Side-chain requirements of a nanobody against a KTSC domain-containing protein

A surface that mixes aromatic and aliphatic side chains with charged and polar ones poses a chemical problem: a binder must cover the nonpolar groups without leaving their polar neighbours stripped of water and unpaired. The site studied here, on a KTSC domain-containing protein, was such a surface, formed mainly by helices and adjoining loops. Both the structures and the changes in binding described below were computed, and none was measured.

Target sequence: MKRYRNLDGNSGVTAYECGDGFIRIRFINGDTYEYTDEATGPEHVANLRQLARAGRGLATYVSRFVHDDYARKF

Starting nanobody: EVQLVESGGGVVQPGGSLRLSCAASGFTLSSTFNYWYRQAAGIERELIASILTPDIIKYVDSVKGRFTISRDNSENTMYLQMNSLRAEDTGLYYCTAEKYGAGSPSEPGVKYWGQGTLVTVSS

Residues were numbered sequentially along each chain, not by an antibody scheme. Each round made one swap in the best design so far, called the reference, and was judged against it.

Round 1. Leucine in place of Pro105, in CDR3, left predicted affinity about the same, and proline was retained. Both residues lay against the target's Phe27, Tyr33 and Val62 and made a backbone hydrogen bond to its Ser63. Backbone bonds from the binder's Ala102 and Ser104 to target Gly12 and Ser63, respectively, disappeared without evident cost.

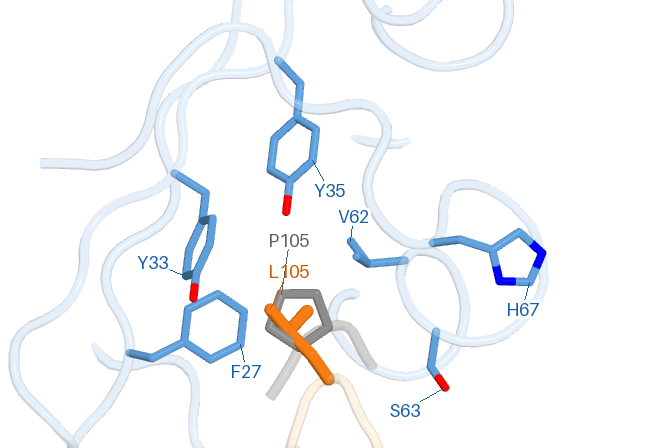
Leucine (orange) in place of Pro105 (gray), with target residues including Phe27, Tyr33, Val62 and Ser63 in blue. Throughout, dashed lines are the polar contacts of just the one model drawn; the text follows the consensus of the predictions, so the two can differ.

Round 2. With leucine in place of Phe33, in CDR1, the nanobody was less likely to bind, by the model, and the swap was dropped. The phenyl ring had rested among the target's Leu51, Gly57, Thr60 and Tyr61. The variant could not be placed reliably, so it was only an inference that a smaller, branched side chain filled this space less well.

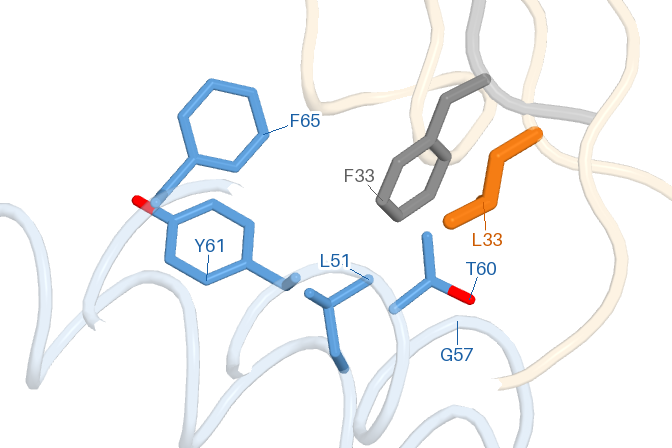
Leucine in place of Phe33, with target Leu51, Gly57, Thr60, Tyr61 and Phe65.

Round 3. Methionine in place of the binder's Tyr35, also in CDR1, was expected to hurt and was not kept. Tyrosine had leaned on the target's Phe65, a pairing of rings that a flexible thioether might reproduce poorly. No dependable structure emerged to test that reading.

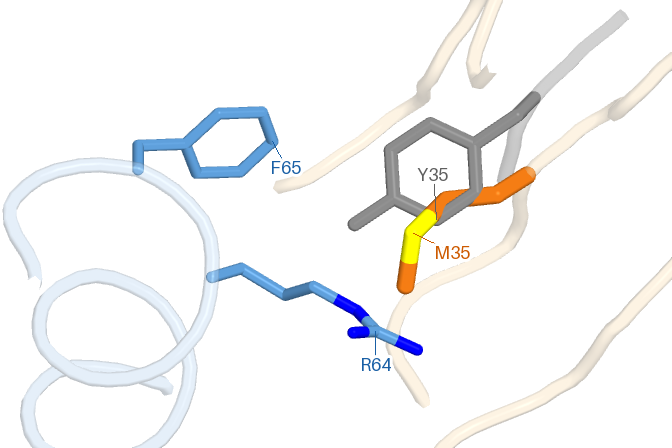
Methionine in place of binder Tyr35, with target Phe65.

Round 4. Glutamine in place of Glu98, in CDR3, decreased predicted affinity, so glutamate stayed. It had touched the target's Thr60 and formed a salt bridge with Arg64, whereas the variant's binding geometry was uncertain. Because glutamine has nearly the same shape but is neutral, the missing charge was the likely cause.

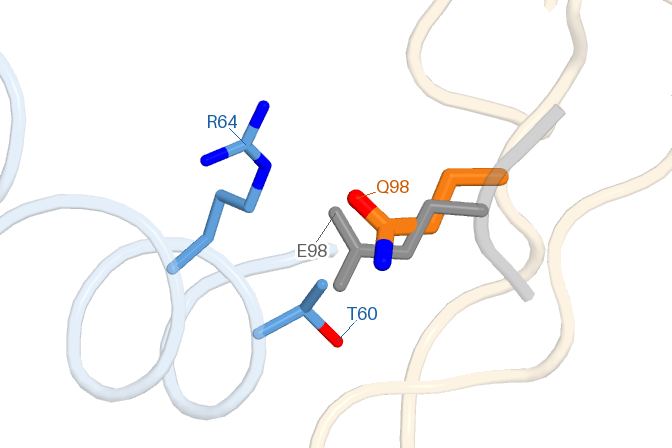
Glutamine in place of Glu98, with target Thr60 and Arg64.

Round 5. Glutamate in place of Asp55, in CDR2, was comparable by the score, and the reference stood. Aspartate had only grazed the target's Gln50, while the longer acid reached it with a hydrogen bond. Such a bond may merely replace one to water, which would account for the lack of benefit.

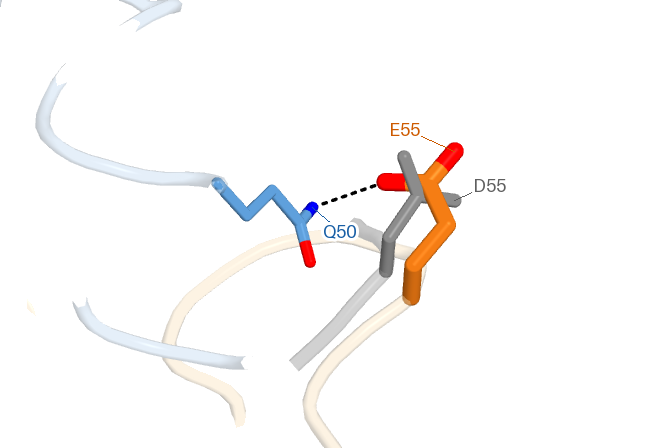
Glutamate in place of Asp55, with target Gln50.

Round 6. Glycine in place of Ala102, in CDR3, was expected neither to help nor to hurt, and alanine remained. The hydrogen bond to the target's Gly12 joined the two backbones and survived removal of the methyl group. The binder's Ser104 lost its backbone bond to target Ser63, and Pro105 its contact with target Val62, suggesting that neither was critical.

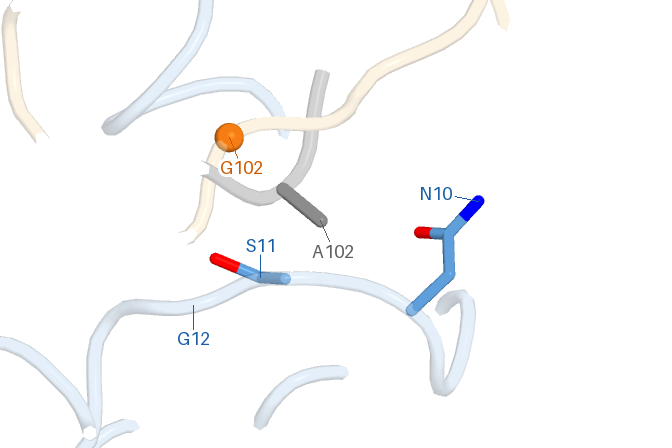
Glycine in place of Ala102, with target Asn10, Ser11 and Gly12.

Round 7. Leucine in place of Tyr100, in CDR3, increased predicted affinity, and this variant became the reference. Tyrosine had lain against the target's Asp8, Arg56 and Gly57; leucine settled on Gly57 and Thr60 and kept the backbone hydrogen bond to Asn10. Elsewhere, the binder's Lys58 met target Phe65, and Ala102 lost its bond to target Gly12. A compact nonpolar group perhaps fitted beside Thr60 better than the long phenol had.

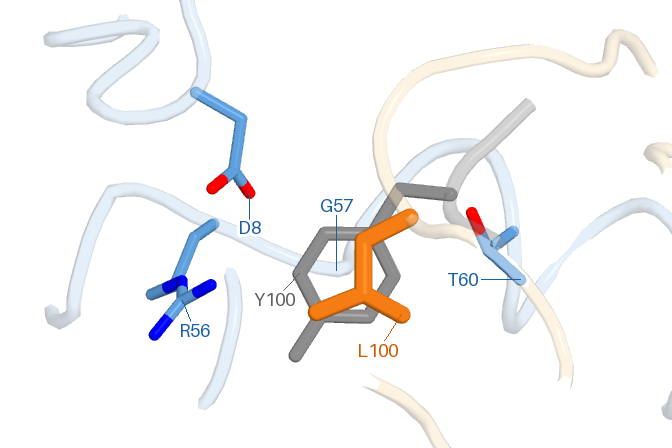
Leucine in place of Tyr100, with target Asp8, Arg56, Gly57 and Thr60.

Round 8. With alanine in place of Pro105, the design was about as likely to bind, by the model, and the swap was not adopted. Alanine still reached the target's Phe27 but no longer its Tyr33 or Val62. Since larger and smaller side chains had both been tolerated, close packing here probably contributed little.

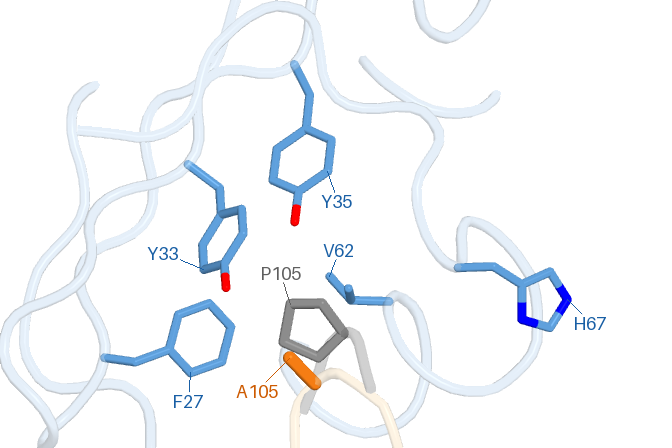
Alanine in place of Pro105, with target residues including Phe27, Tyr33 and Val62.

Round 9. Tyrosine in place of Lys111, in CDR3, was inferior by the score and was set aside. Lysine had held a positive charge near the target's Arg64, whereas tyrosine lay against that arginine and hydrogen-bonded to it. These seemingly favorable contacts did not explain the result.

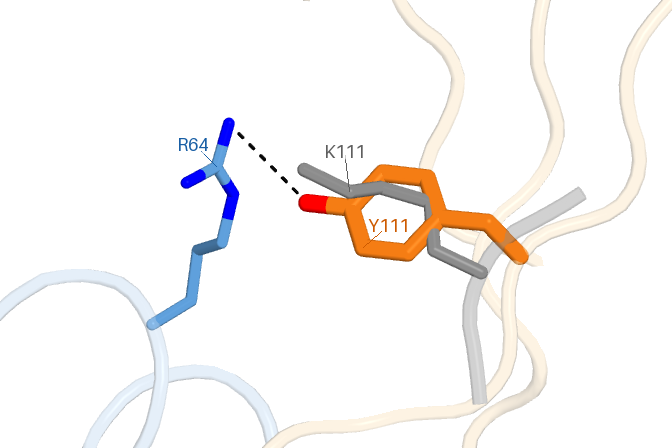
Tyrosine in place of Lys111, with target Arg64.

Round 10. Serine in place of Glu98 was expected to give a much weaker binder and was rejected. Glutamate had contacted the target's Thr60 and Arg64, pairing with the latter's charge, and no trustworthy arrangement was found for the variant. Serine lacks both the charge and the reach of glutamate, which may explain why the penalty was so large.

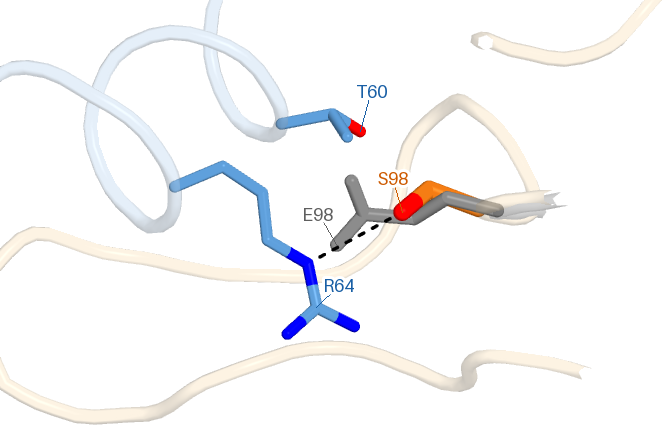
Serine in place of Glu98, with target Thr60 and Arg64.

Round 11. Glutamate in place of Lys111 made the nanobody more likely to bind, by the model, and was carried forward with Leu100. The like charge beside the target's Arg64 gave way to a salt bridge. New hydrogen bonds also linked the binder's framework Tyr37 to target Arg64, its Thr53 to target Gln50 and its Lys58 to target Tyr61. Given the result with tyrosine, supplying a negative charge seemed to matter more than simply removing the positive one.

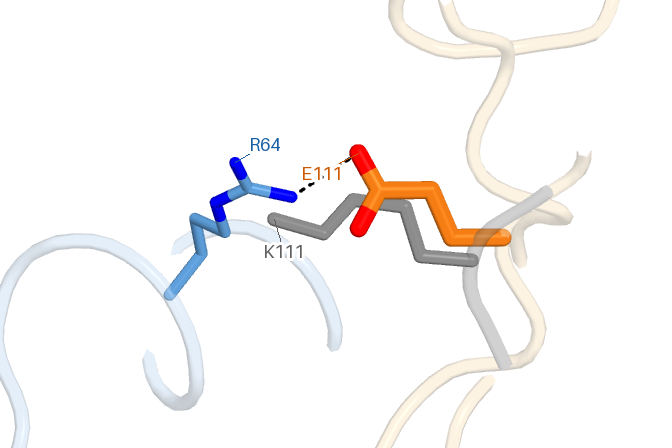
Glutamate in place of Lys111, with target Arg64.

Round 12. Serine in place of Gly103, in CDR3, was superior by the score and joined the reference. Glycine had merely brushed the target's Gly12 and Phe27, and serine added only a faint contact with Asn10. However, the binder's Leu100 now reached target Asp8, and Ala102 met target Ala59. Serine restricts the backbone more than glycine does, so it may have acted by steadying the loop.

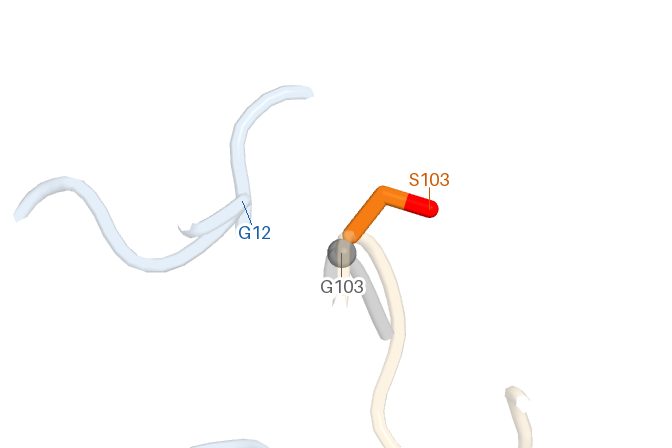
Serine in place of Gly103, with target Gly12.

Round 13. Asparagine in place of Asp55 left predicted affinity essentially unchanged, and aspartate was kept. Both residues only skimmed the target's Gln50. Together with round 5, this suggested that neither charge nor length mattered much here.

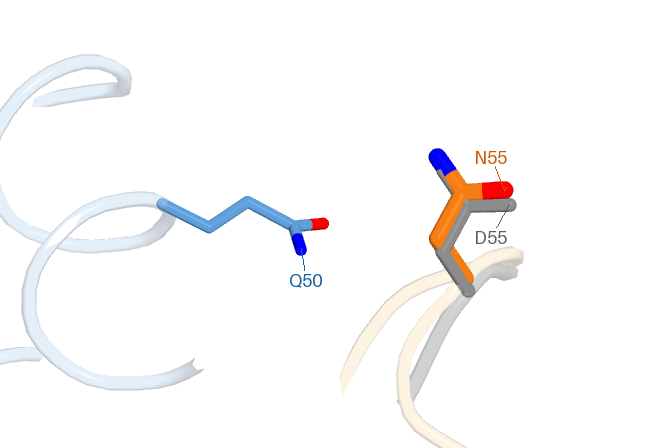
Asparagine in place of Asp55, with target Gln50.

Round 14. With glutamine in place of Ile56, in CDR2, predicted affinity decreased sharply, and the swap was discarded. Isoleucine had nestled against the target's helical Asn47, Gln50 and Leu51. Glutamine kept those contacts and added hydrogen bonds to Gln50 and to the side chain and backbone of Asn47, while the binder's Tyr35 bonded to target Arg64. The contacts alone did not account for the loss, but the new bonds may have failed to repay the cost of burying an amide beside Leu51.

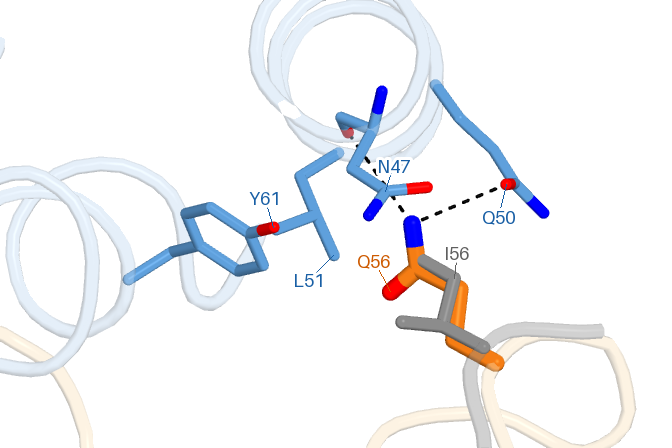
Glutamine in place of Ile56, with target Asn47, Gln50, Leu51 and Tyr61.

Round 15. Alanine in place of Thr53, in CDR2, was expected to give a binder of similar strength, and the reference was unaltered. The hydrogen bond to the target's Gln50 dwindled to a marginal contact, and the binder's Phe33 parted from target Leu51. Its Asp55 took up a bond to Gln50, possibly in compensation.

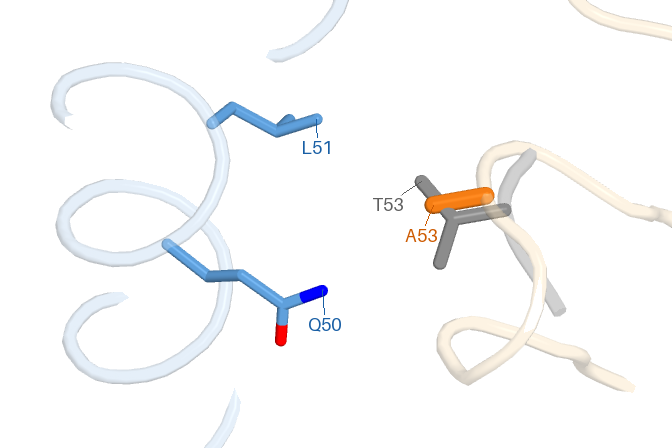
Alanine in place of Thr53, with target Gln50 and Leu51.

Round 16. Serine in place of Leu100 was expected to hurt, so leucine remained. Leucine had covered the target's Asp8, Gly57 and Thr60; of these, serine kept only Thr60, adding a backbone hydrogen bond to it and a hydrogen bond to Ser63. The wider interface shifted too: the binder's Phe33 replaced its Tyr35 against target Phe65, Glu98 pressed on target Arg64, Gly101 moved its backbone bond from target Thr60 to Gly12, and Ala102 left target Ala59. Lost nonpolar bulk was a plausible cause, although it could not be separated from this rearrangement.

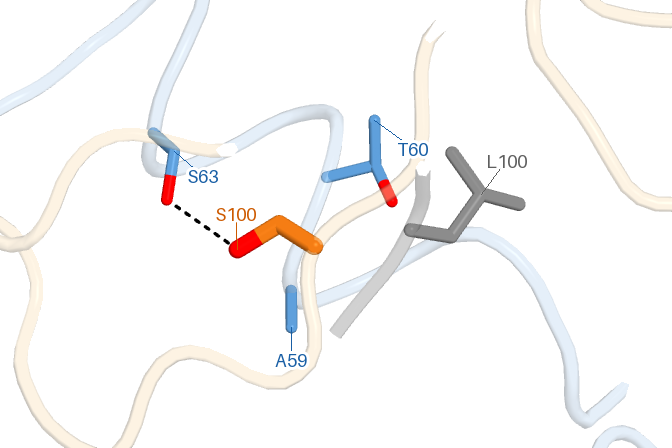
Serine in place of Leu100, with the previous binder superimposed on the new pose and target Ala59, Thr60 and Ser63 drawn.

The best design overall was that of round 12, which combined Leu100, Ser103 and Glu111. It was expected to be a much stronger binder than the starting nanobody, and its interface was predicted with confidence.

Final nanobody: EVQLVESGGGVVQPGGSLRLSCAASGFTLSSTFNYWYRQAAGIERELIASILTPDIIKYVDSVKGRFTISRDNSENTMYLQMNSLRAEDTGLYYCTAEKLGASSPSEPGVEYWGQGTLVTVSS

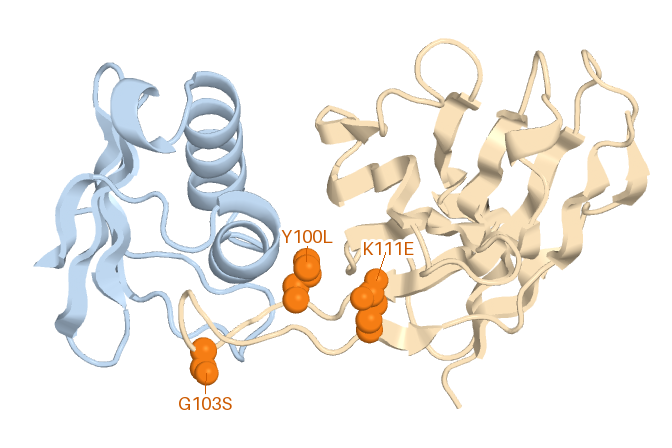
The whole final complex, with the target pale blue, the binder pale orange and the side chains that differ from the start as orange spheres.

Taken together, the predictions favored a binder that covered the target's nonpolar helical surface and met its Arg64 with negative charge. On the binder, this meant aromatic rings at position 33, against target Leu51 and Tyr61, and at position 35, against target Phe65. It also meant aliphatic side chains at position 56, beside target Leu51, and at position 100, over target Gly57 and Thr60. Glutamate was preferred at both 98 and 111, where it paired with Arg64, and serine was preferred to glycine at 103. Binder positions 53, 55, 102 and 105 tolerated the swaps tried.

The predictions argued against replacing the rings at 33 and 35 with nonaromatic chains, neutralizing position 98, placing lysine or tyrosine at 111, and putting polar side chains at 56 or 100. Added hydrogen bonds were by themselves a poor guide to predicted affinity, particularly when they came at the expense of a nonpolar side chain.